# Editing a helical minibinder against an HxlR-type protein

The target is an HxlR-type helix-turn-helix domain protein from Actinomycetes. Its binding site spans arginine-rich helices and the neighboring strands and loops.

Target sequence: MRERIEEMADFCDVEVALAVLGGKWKLLIVKYLDTGPHRFGELKRAMPGITQRMLTRQLRELSDDGLVLRTAYAEAPPRTEYRLTPAGESLKSLICDFDRWGAWYRGHLRSLASEETPEPESAPAPPATSDRPRTAG

Starting binder: SSAKRIVRDFLSFIRENAKNPKQAKKIFDDGFDEFYDALTLAAGNIKEADDELEDLFDQIEEILEELAQ

Backbone model:
């Protein structure tokens, strides 16, 4: 933990966020875990294209950064689950904003591809950052 | 340790039952979730589990390369 803090000592706040959440998979993992605990295989199946090796690394890094908690249950057979920590749960509004912007951007691309006749009208603006929590779901 | 034994047993099972890389990968993929749950329970902490997983992943690559020859 101290070594990680020292690595980021000169980062601006956005750089901290990118260091912790960057890459293709970490925010997707947090998104799935926001709906409840998941087993390793459930996460892997939800994210086609991720390998077992990559998923173990992503989960390890999220756990090292205090965003994800692994729990192993001594059942027959054993069961391991991943869930968000309270710090990880704080990312819910960020993920909502990512979803909102992604949906807007997809619509923006479709609008450009349709070659709609230019008329003087209000174009949809990019979504603003939300201050309100969104309901899960 | 129990974690090292779990890895060794999974790898031995794959080596004993696979004749080619396709079979080895199928056995690995089919058995991974059960292996993973056993390993994570047996390991004392997430670092130990991850260290053993990296060893497994390295040895699987070695097995696949050996069978491809």
């Amino acid at each position: 933990m101290r070594e990680r803090i020292e690595e980021m000592a000169d980062f601006c706040d956005v750089e901290v966020a990118l260091a912790v959440l960057g890459g293709k998979w970490k925010l997707l993992i947090v998104k799935y875990l926001d709906t409840g605990p998941h087993r390793f295989g459930e996460l892997k199946r939800a994210m086609p294209g991720i390998t077992q090796r990559m998923l173990t690394r992503q989960l390890r890094e999220l756990s090292d950064d205090g965003l994800v908690l692994r729990t192993a249950y001594a059942e027959a057979p054993p069961r391991t689950e991943y869930r968000l920590t309270p710090a990880g749960e704080s990312l819910k509004s960020l993920i909502c904003d990512f979803d909102r912007w992604g949906a807007w951007y997809r619509g923006h691309l479709r609008s450009l591809a349709s070659e709609e006749t230019p008329e003087p009208e209000s174009a949809p603006a990019p979504p603003a950052t939300s201050d309100r929590p969104r309901t899960a779901g | 340790s129990s974690a090292k034994r779990i890895v060794r047993d999974f790898l031995s099972f794959i080596r004993e039952n696979a004749k080619n890389p396709k079979q080895a990968k199928k056995i690995f993929d089919d058995g991974f979730d059960e292996f993973y749950d056993a390993l994570t329970l047996a390991a004392g902490n997430i670092k130990e589990a991850d260290d053993e997983l990296e060893d497994l992943f390295d040895q699987i690559e070695e097995i696949l390369e050996e069978l491809a020859q």

All structures and effects on binding here are computational predictions, not measurements. Every edit is made in the binder, and each mutant is compared with its parent, the best design so far.

## Mutant 1: F57A

In the F57A variant, predicted recognition of the target is far poorer. In the parent, F57 on helix 3 lies against target Q52, R53 and T56. Alanine leaves the binder without a reliable placement, suggesting that the ring is an anchor.

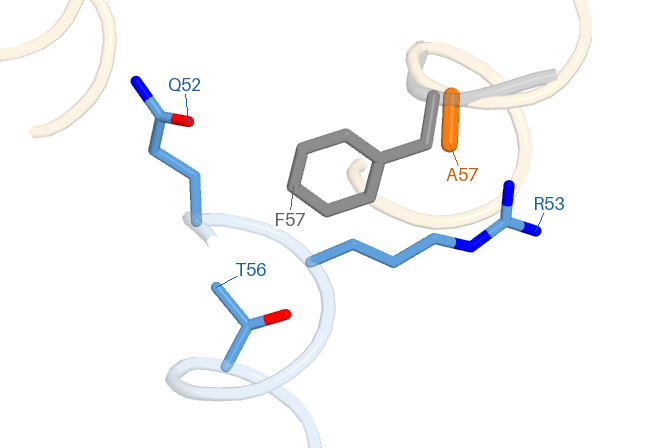
F57A overlaid on the parent's pose, with the old side chain gray, the new one orange, and target Q52, R53 and T56 blue. Each close-up shows one of several predicted models, with close polar atoms joined by dashes; a bond that most other predictions lack is treated as absent in the text.

## Mutant 2: D50Y and I60F

D50Y and I60F alter helix 3, and the modelled grip loosens. Tyrosine trades a salt bridge to target R60 for packing against target T56 and R60, while position 60 of the binder makes no consistent contact either way. Neither edit can be blamed separately.

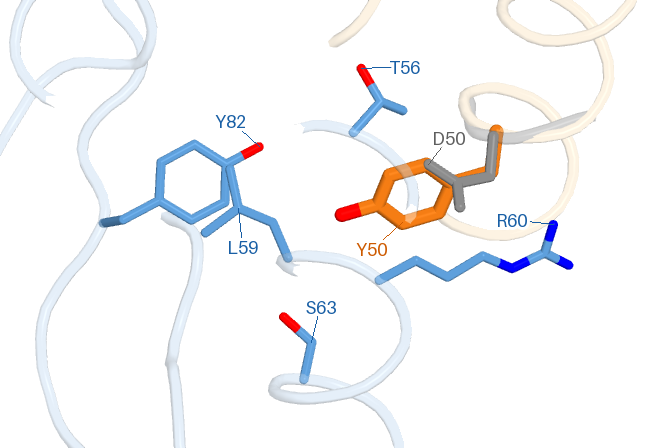
D50Y near target T56, R60 and Y82.

## Mutant 3: F32L

The predicted effect of F32L on binding is strongly detrimental. F32 on helix 2 rests against target F40 and Q52, and with leucine no convincing complex forms. Hydrophobicity alone is apparently not enough here.

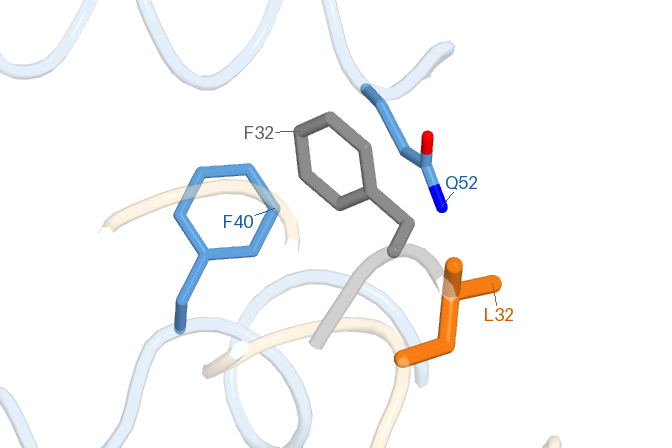
F32L beside target F40 and Q52.

## Mutant 4: F57V

With F57V, recognition is expected to be far poorer. As with alanine, the binder's placement becomes uncertain. Valine probably cannot cover the stretch of target Q52, R53 and T56 that the ring spans.

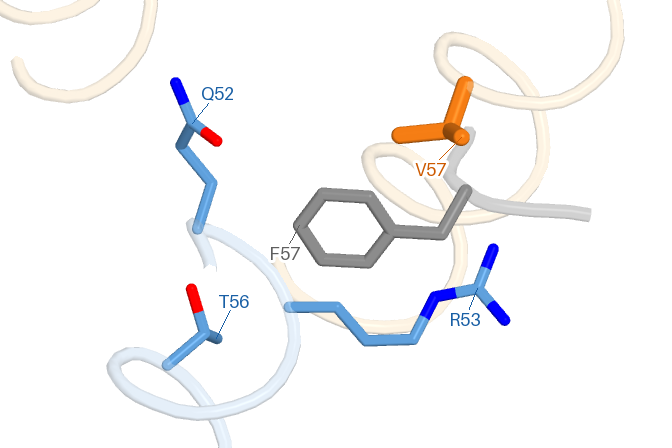
F57V with target Q52, R53 and T56.

## Mutant 5: A49I

A49I changes helix 3, and the computed grip weakens. Both alanine and isoleucine only graze target R70, so the contacts do not explain the loss.

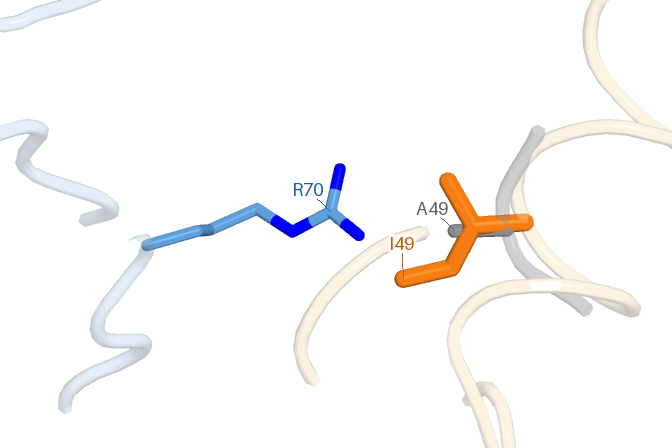
A49I next to target R70.

## Mutant 6: T40L and E54W

Together, T40L and E54W are very harmful to predicted binding. Leucine on helix 2 cannot make threonine's hydrogen bond to target T80. Tryptophan on helix 3 lies against target R53 and R57 but gives up glutamate's salt bridges to them. Either polar loss could matter.

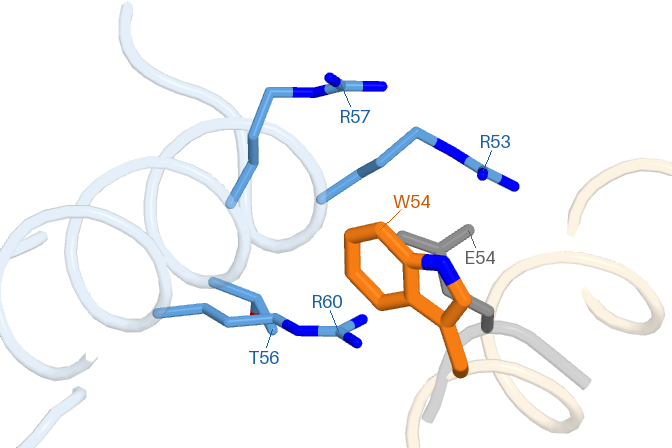
E54W among target R53, T56, R57 and R60.

## Mutant 7: I46E

In the I46E variant, predicted recognition is better. Like isoleucine, glutamate on helix 3 leans on target R70, but it adds a hydrogen bond to target S63. An acid plausibly suits this polar, positively charged patch. This mutant becomes the parent.

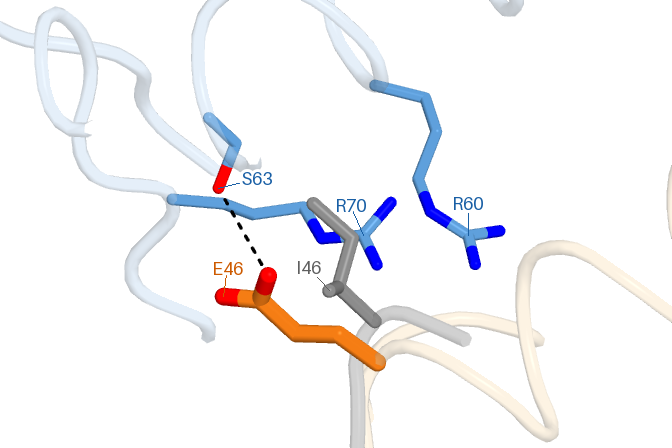
I46E near target R60, S63 and R70.

## Mutant 8: T40S and A49F

The binder takes on T40S and A49F, and its modelled grip tightens. Serine keeps the hydrogen bond to target T80 and adds one to target R70, while phenylalanine packs against that arginine, which alanine only brushed.

Other partners of target R70 change too: binder E46 now forms a salt bridge with it, and binder Y36 and D50 lose their polar links to it. The gain may reflect this whole rearrangement. Both edits are carried forward.

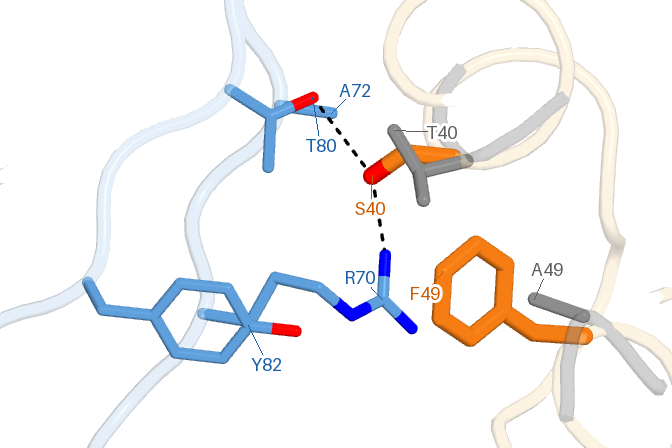
T40S and A49F with target R70, A72, T80 and Y82.

## Mutant 9: F57M and E61L

The computed effect of F57M with E61L is strongly unfavorable. Methionine still reaches target Q52 and R53 but loses target T56. Leucine, a turn further along helix 3, removes a salt bridge to target R53. Both losses may contribute.

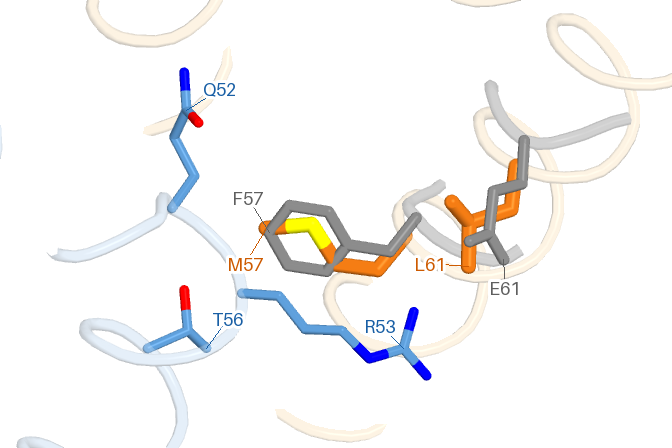
F57M and E61L beside target Q52, R53 and T56.

## Mutant 10: F32R and F49M

With F32R and F49M, predicted recognition falls sharply. The rings that met target F40, Q52 and R70 are gone, and no dependable binding arrangement emerges. Adding arginine near an already positive surface may compound the damage.

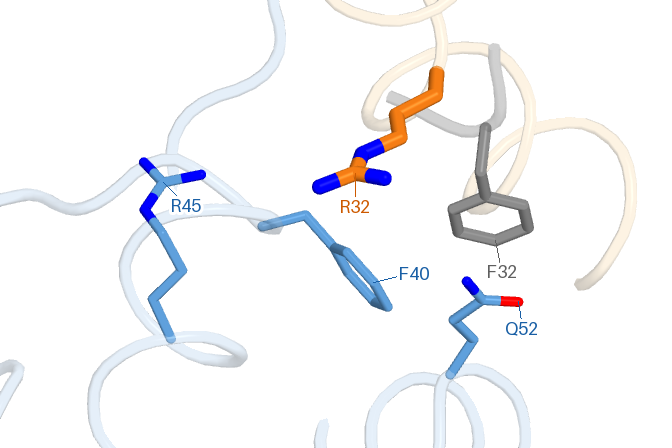
F32R near target F40, R45 and Q52.

## Mutant 11: Y36E

Y36E alters helix 2, and the expected grip is much looser. Like tyrosine, glutamate touches target F40 and Y82 and hydrogen bonds to the latter, so those contacts offer little explanation. A charge may simply be costly between aromatic neighbors.

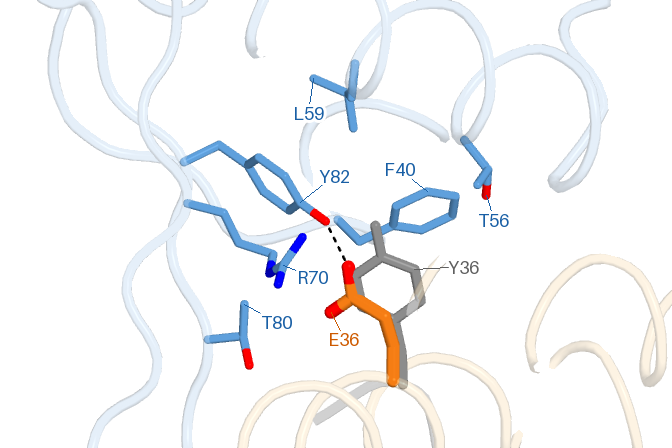
Y36E with target F40, L59, T80 and Y82.

## Mutant 12: Y36F and D37Q

Y36F with D37Q is highly detrimental to modelled binding. Phenylalanine keeps the aromatic packing but lacks the hydroxyl that bonded to target Y82. Next door on helix 2, glutamine retains the hydrogen bonds to target T80 but loses the salt bridge to target R39. Similar shape seems insufficient, though the pair hides which edit costs more.

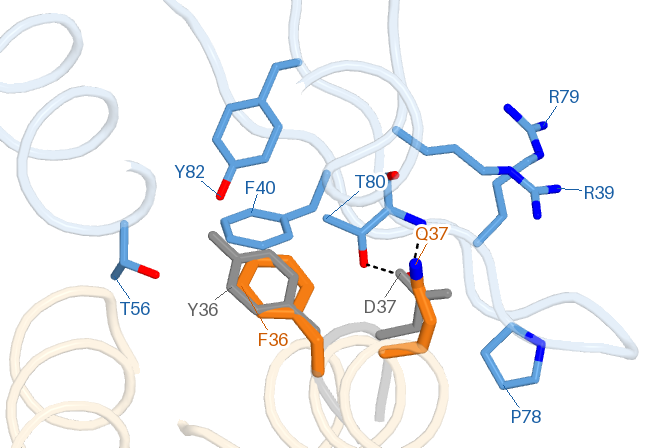
Y36F and D37Q among target R39, F40, T80 and Y82.

## Mutant 13: Y36M and E61T

In the variant with Y36M and E61T, computed recognition is poorer. Methionine holds on to target F40 but loses both packing and hydrogen bonding with target Y82. Threonine gives up the salt bridge to target R53. Either change could account for the decline.

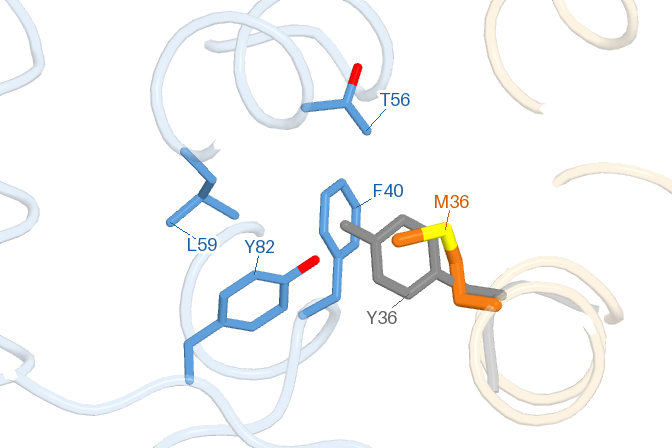
Y36M near target F40, T56, L59 and Y82.

## Mutant 14: F49I and L53K

F49I and L53K reshape helix 3, and the predicted grip loosens greatly. Isoleucine hardly reaches target R70. Lysine keeps leucine's contact with target T56 and adds a hydrogen bond. The missing ring, the new positive charge or both presumably outweigh that bond.

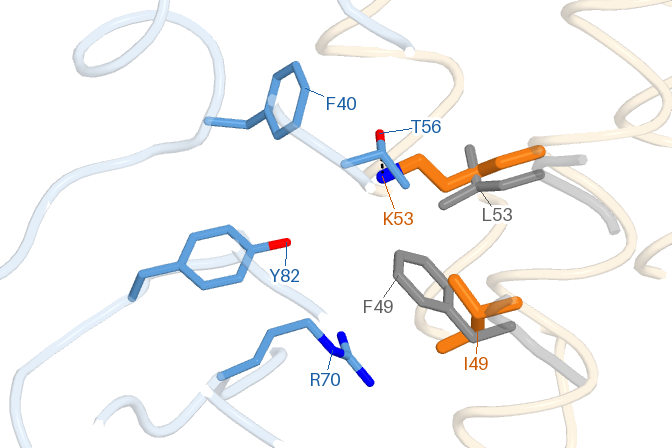
F49I and L53K with target F40, T56, R70 and Y82.

## Mutant 15: F49V

The expected effect of F49V on binding is severely detrimental. Valine still contacts target R70, but binder S40 loses its hydrogen bond to target T80. This single edit suggests that a broad ring serves the arginine better than a short, branched side chain.

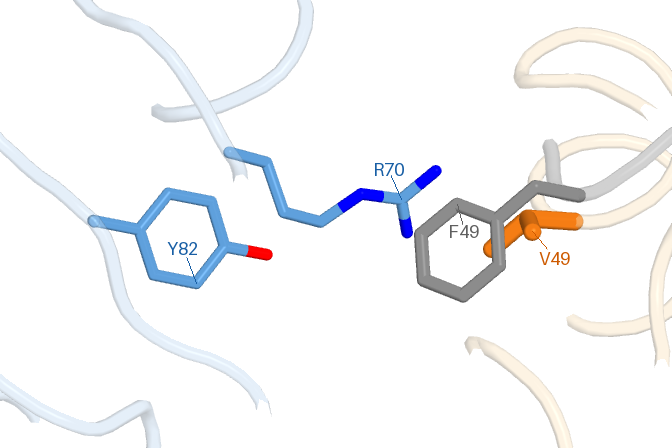
F49V beside target R70 and Y82.

## Mutant 16: L41K

With L41K, modelled recognition is much poorer. Leucine on helix 2 sits against target A72, A74 and P78, and lysine loses the first of these. This small nonpolar patch probably accommodates a charge badly.

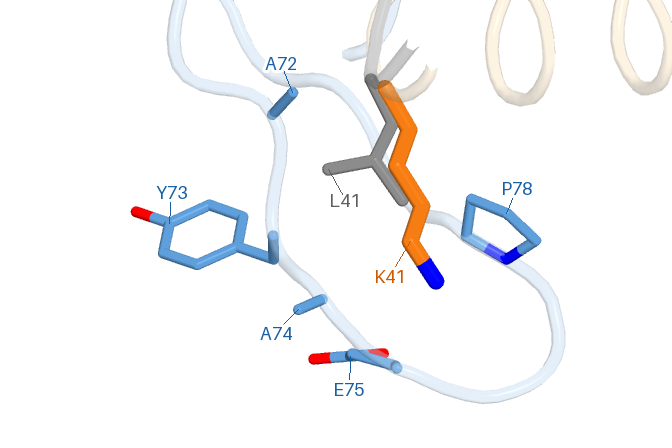
L41K near target A72, A74 and P78.

## Mutant 17: D37S

The binder is altered by D37S, and its computed grip slackens. Serine preserves this position's hydrogen bonds to target T80 but not the salt bridge to target R39. The links from binder D33 to target R45 and from binder S40 to target T80 also disappear. As with glutamine, the missing negative charge is a likely factor.

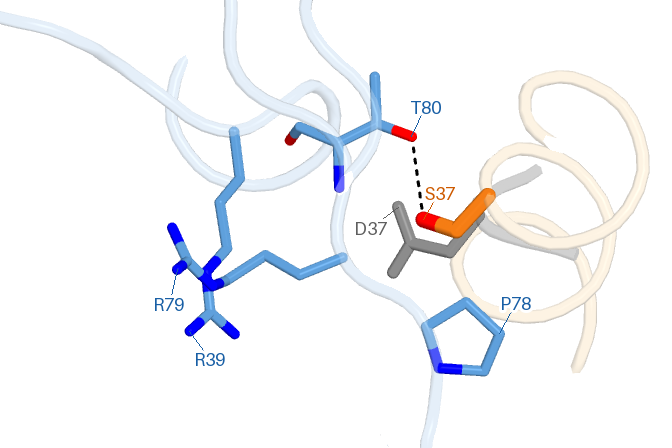
D37S with target R39, P78, R79 and T80.

## Mutant 18: A38S and D50Y

The predicted effect of A38S with D50Y is favorable. Position 38 on helix 2 only skims target P78 before and after. Where aspartate rested on target R60, tyrosine also reaches target T56 and hydrogen bonds to target Y82. Binder D51 and E54 gain salt bridges to target R60 and R57, respectively.

Y50 lacks that hydrogen bond in mutant 2, so its value may depend on the parent or the accompanying edit. Both edits are kept.

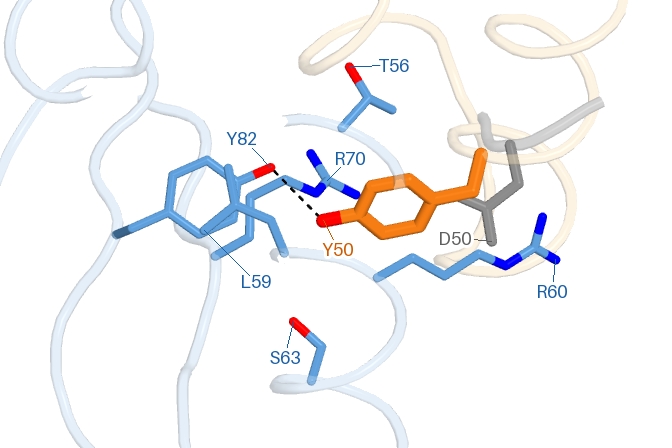
D50Y among target T56, R60, R70 and Y82.

## The resulting design

Mutant 18 is the best overall. It carries A38S, T40S, I46E, A49F and D50Y, and it is predicted to bind far better than the starting binder, with a confidently modelled interface.

Final binder: SSAKRIVRDFLSFIRENAKNPKQAKKIFDDGFDEFYDSLSLAAGNEKEFYDELEDLFDQIEEILEELAQ

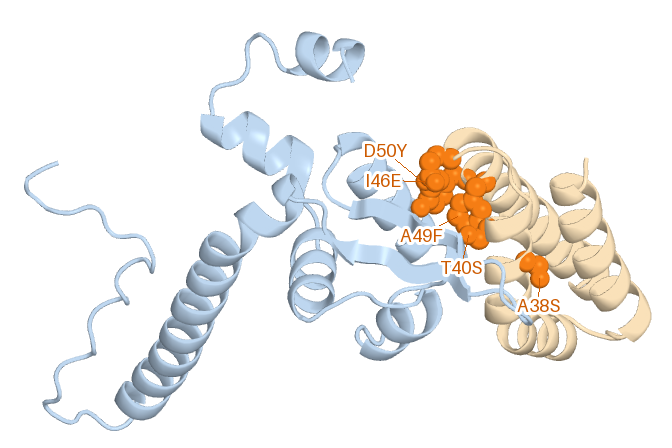
The final complex, with the target pale blue, the binder pale orange and the changed side chains as orange spheres.

## What this target wants from a binder

The predictions favor an aromatic core on binder helices 2 and 3: F32 against target F40 and Q52, Y36 against target F40 and Y82, F49 against target R70, and F57 across target Q52, R53 and T56. Leucine suits position 41 and probably 53. Tyrosine at 50 fits the final design, though it is never tested alone.

Around that core, they favor acids facing the target's arginines: binder D37 with target R39, binder E46 with target R70, and binder D51, E54 and D58 along target R53, R57 and R60. A small hydroxyl side chain at position 40 can link target R70 and T80.

They argue against replacing the core rings with nonaromatic side chains, putting charge at binder positions 36 or 41, and neutralizing D37. Removing the acids at 54 or 61 also looks risky, though that evidence comes only from paired edits.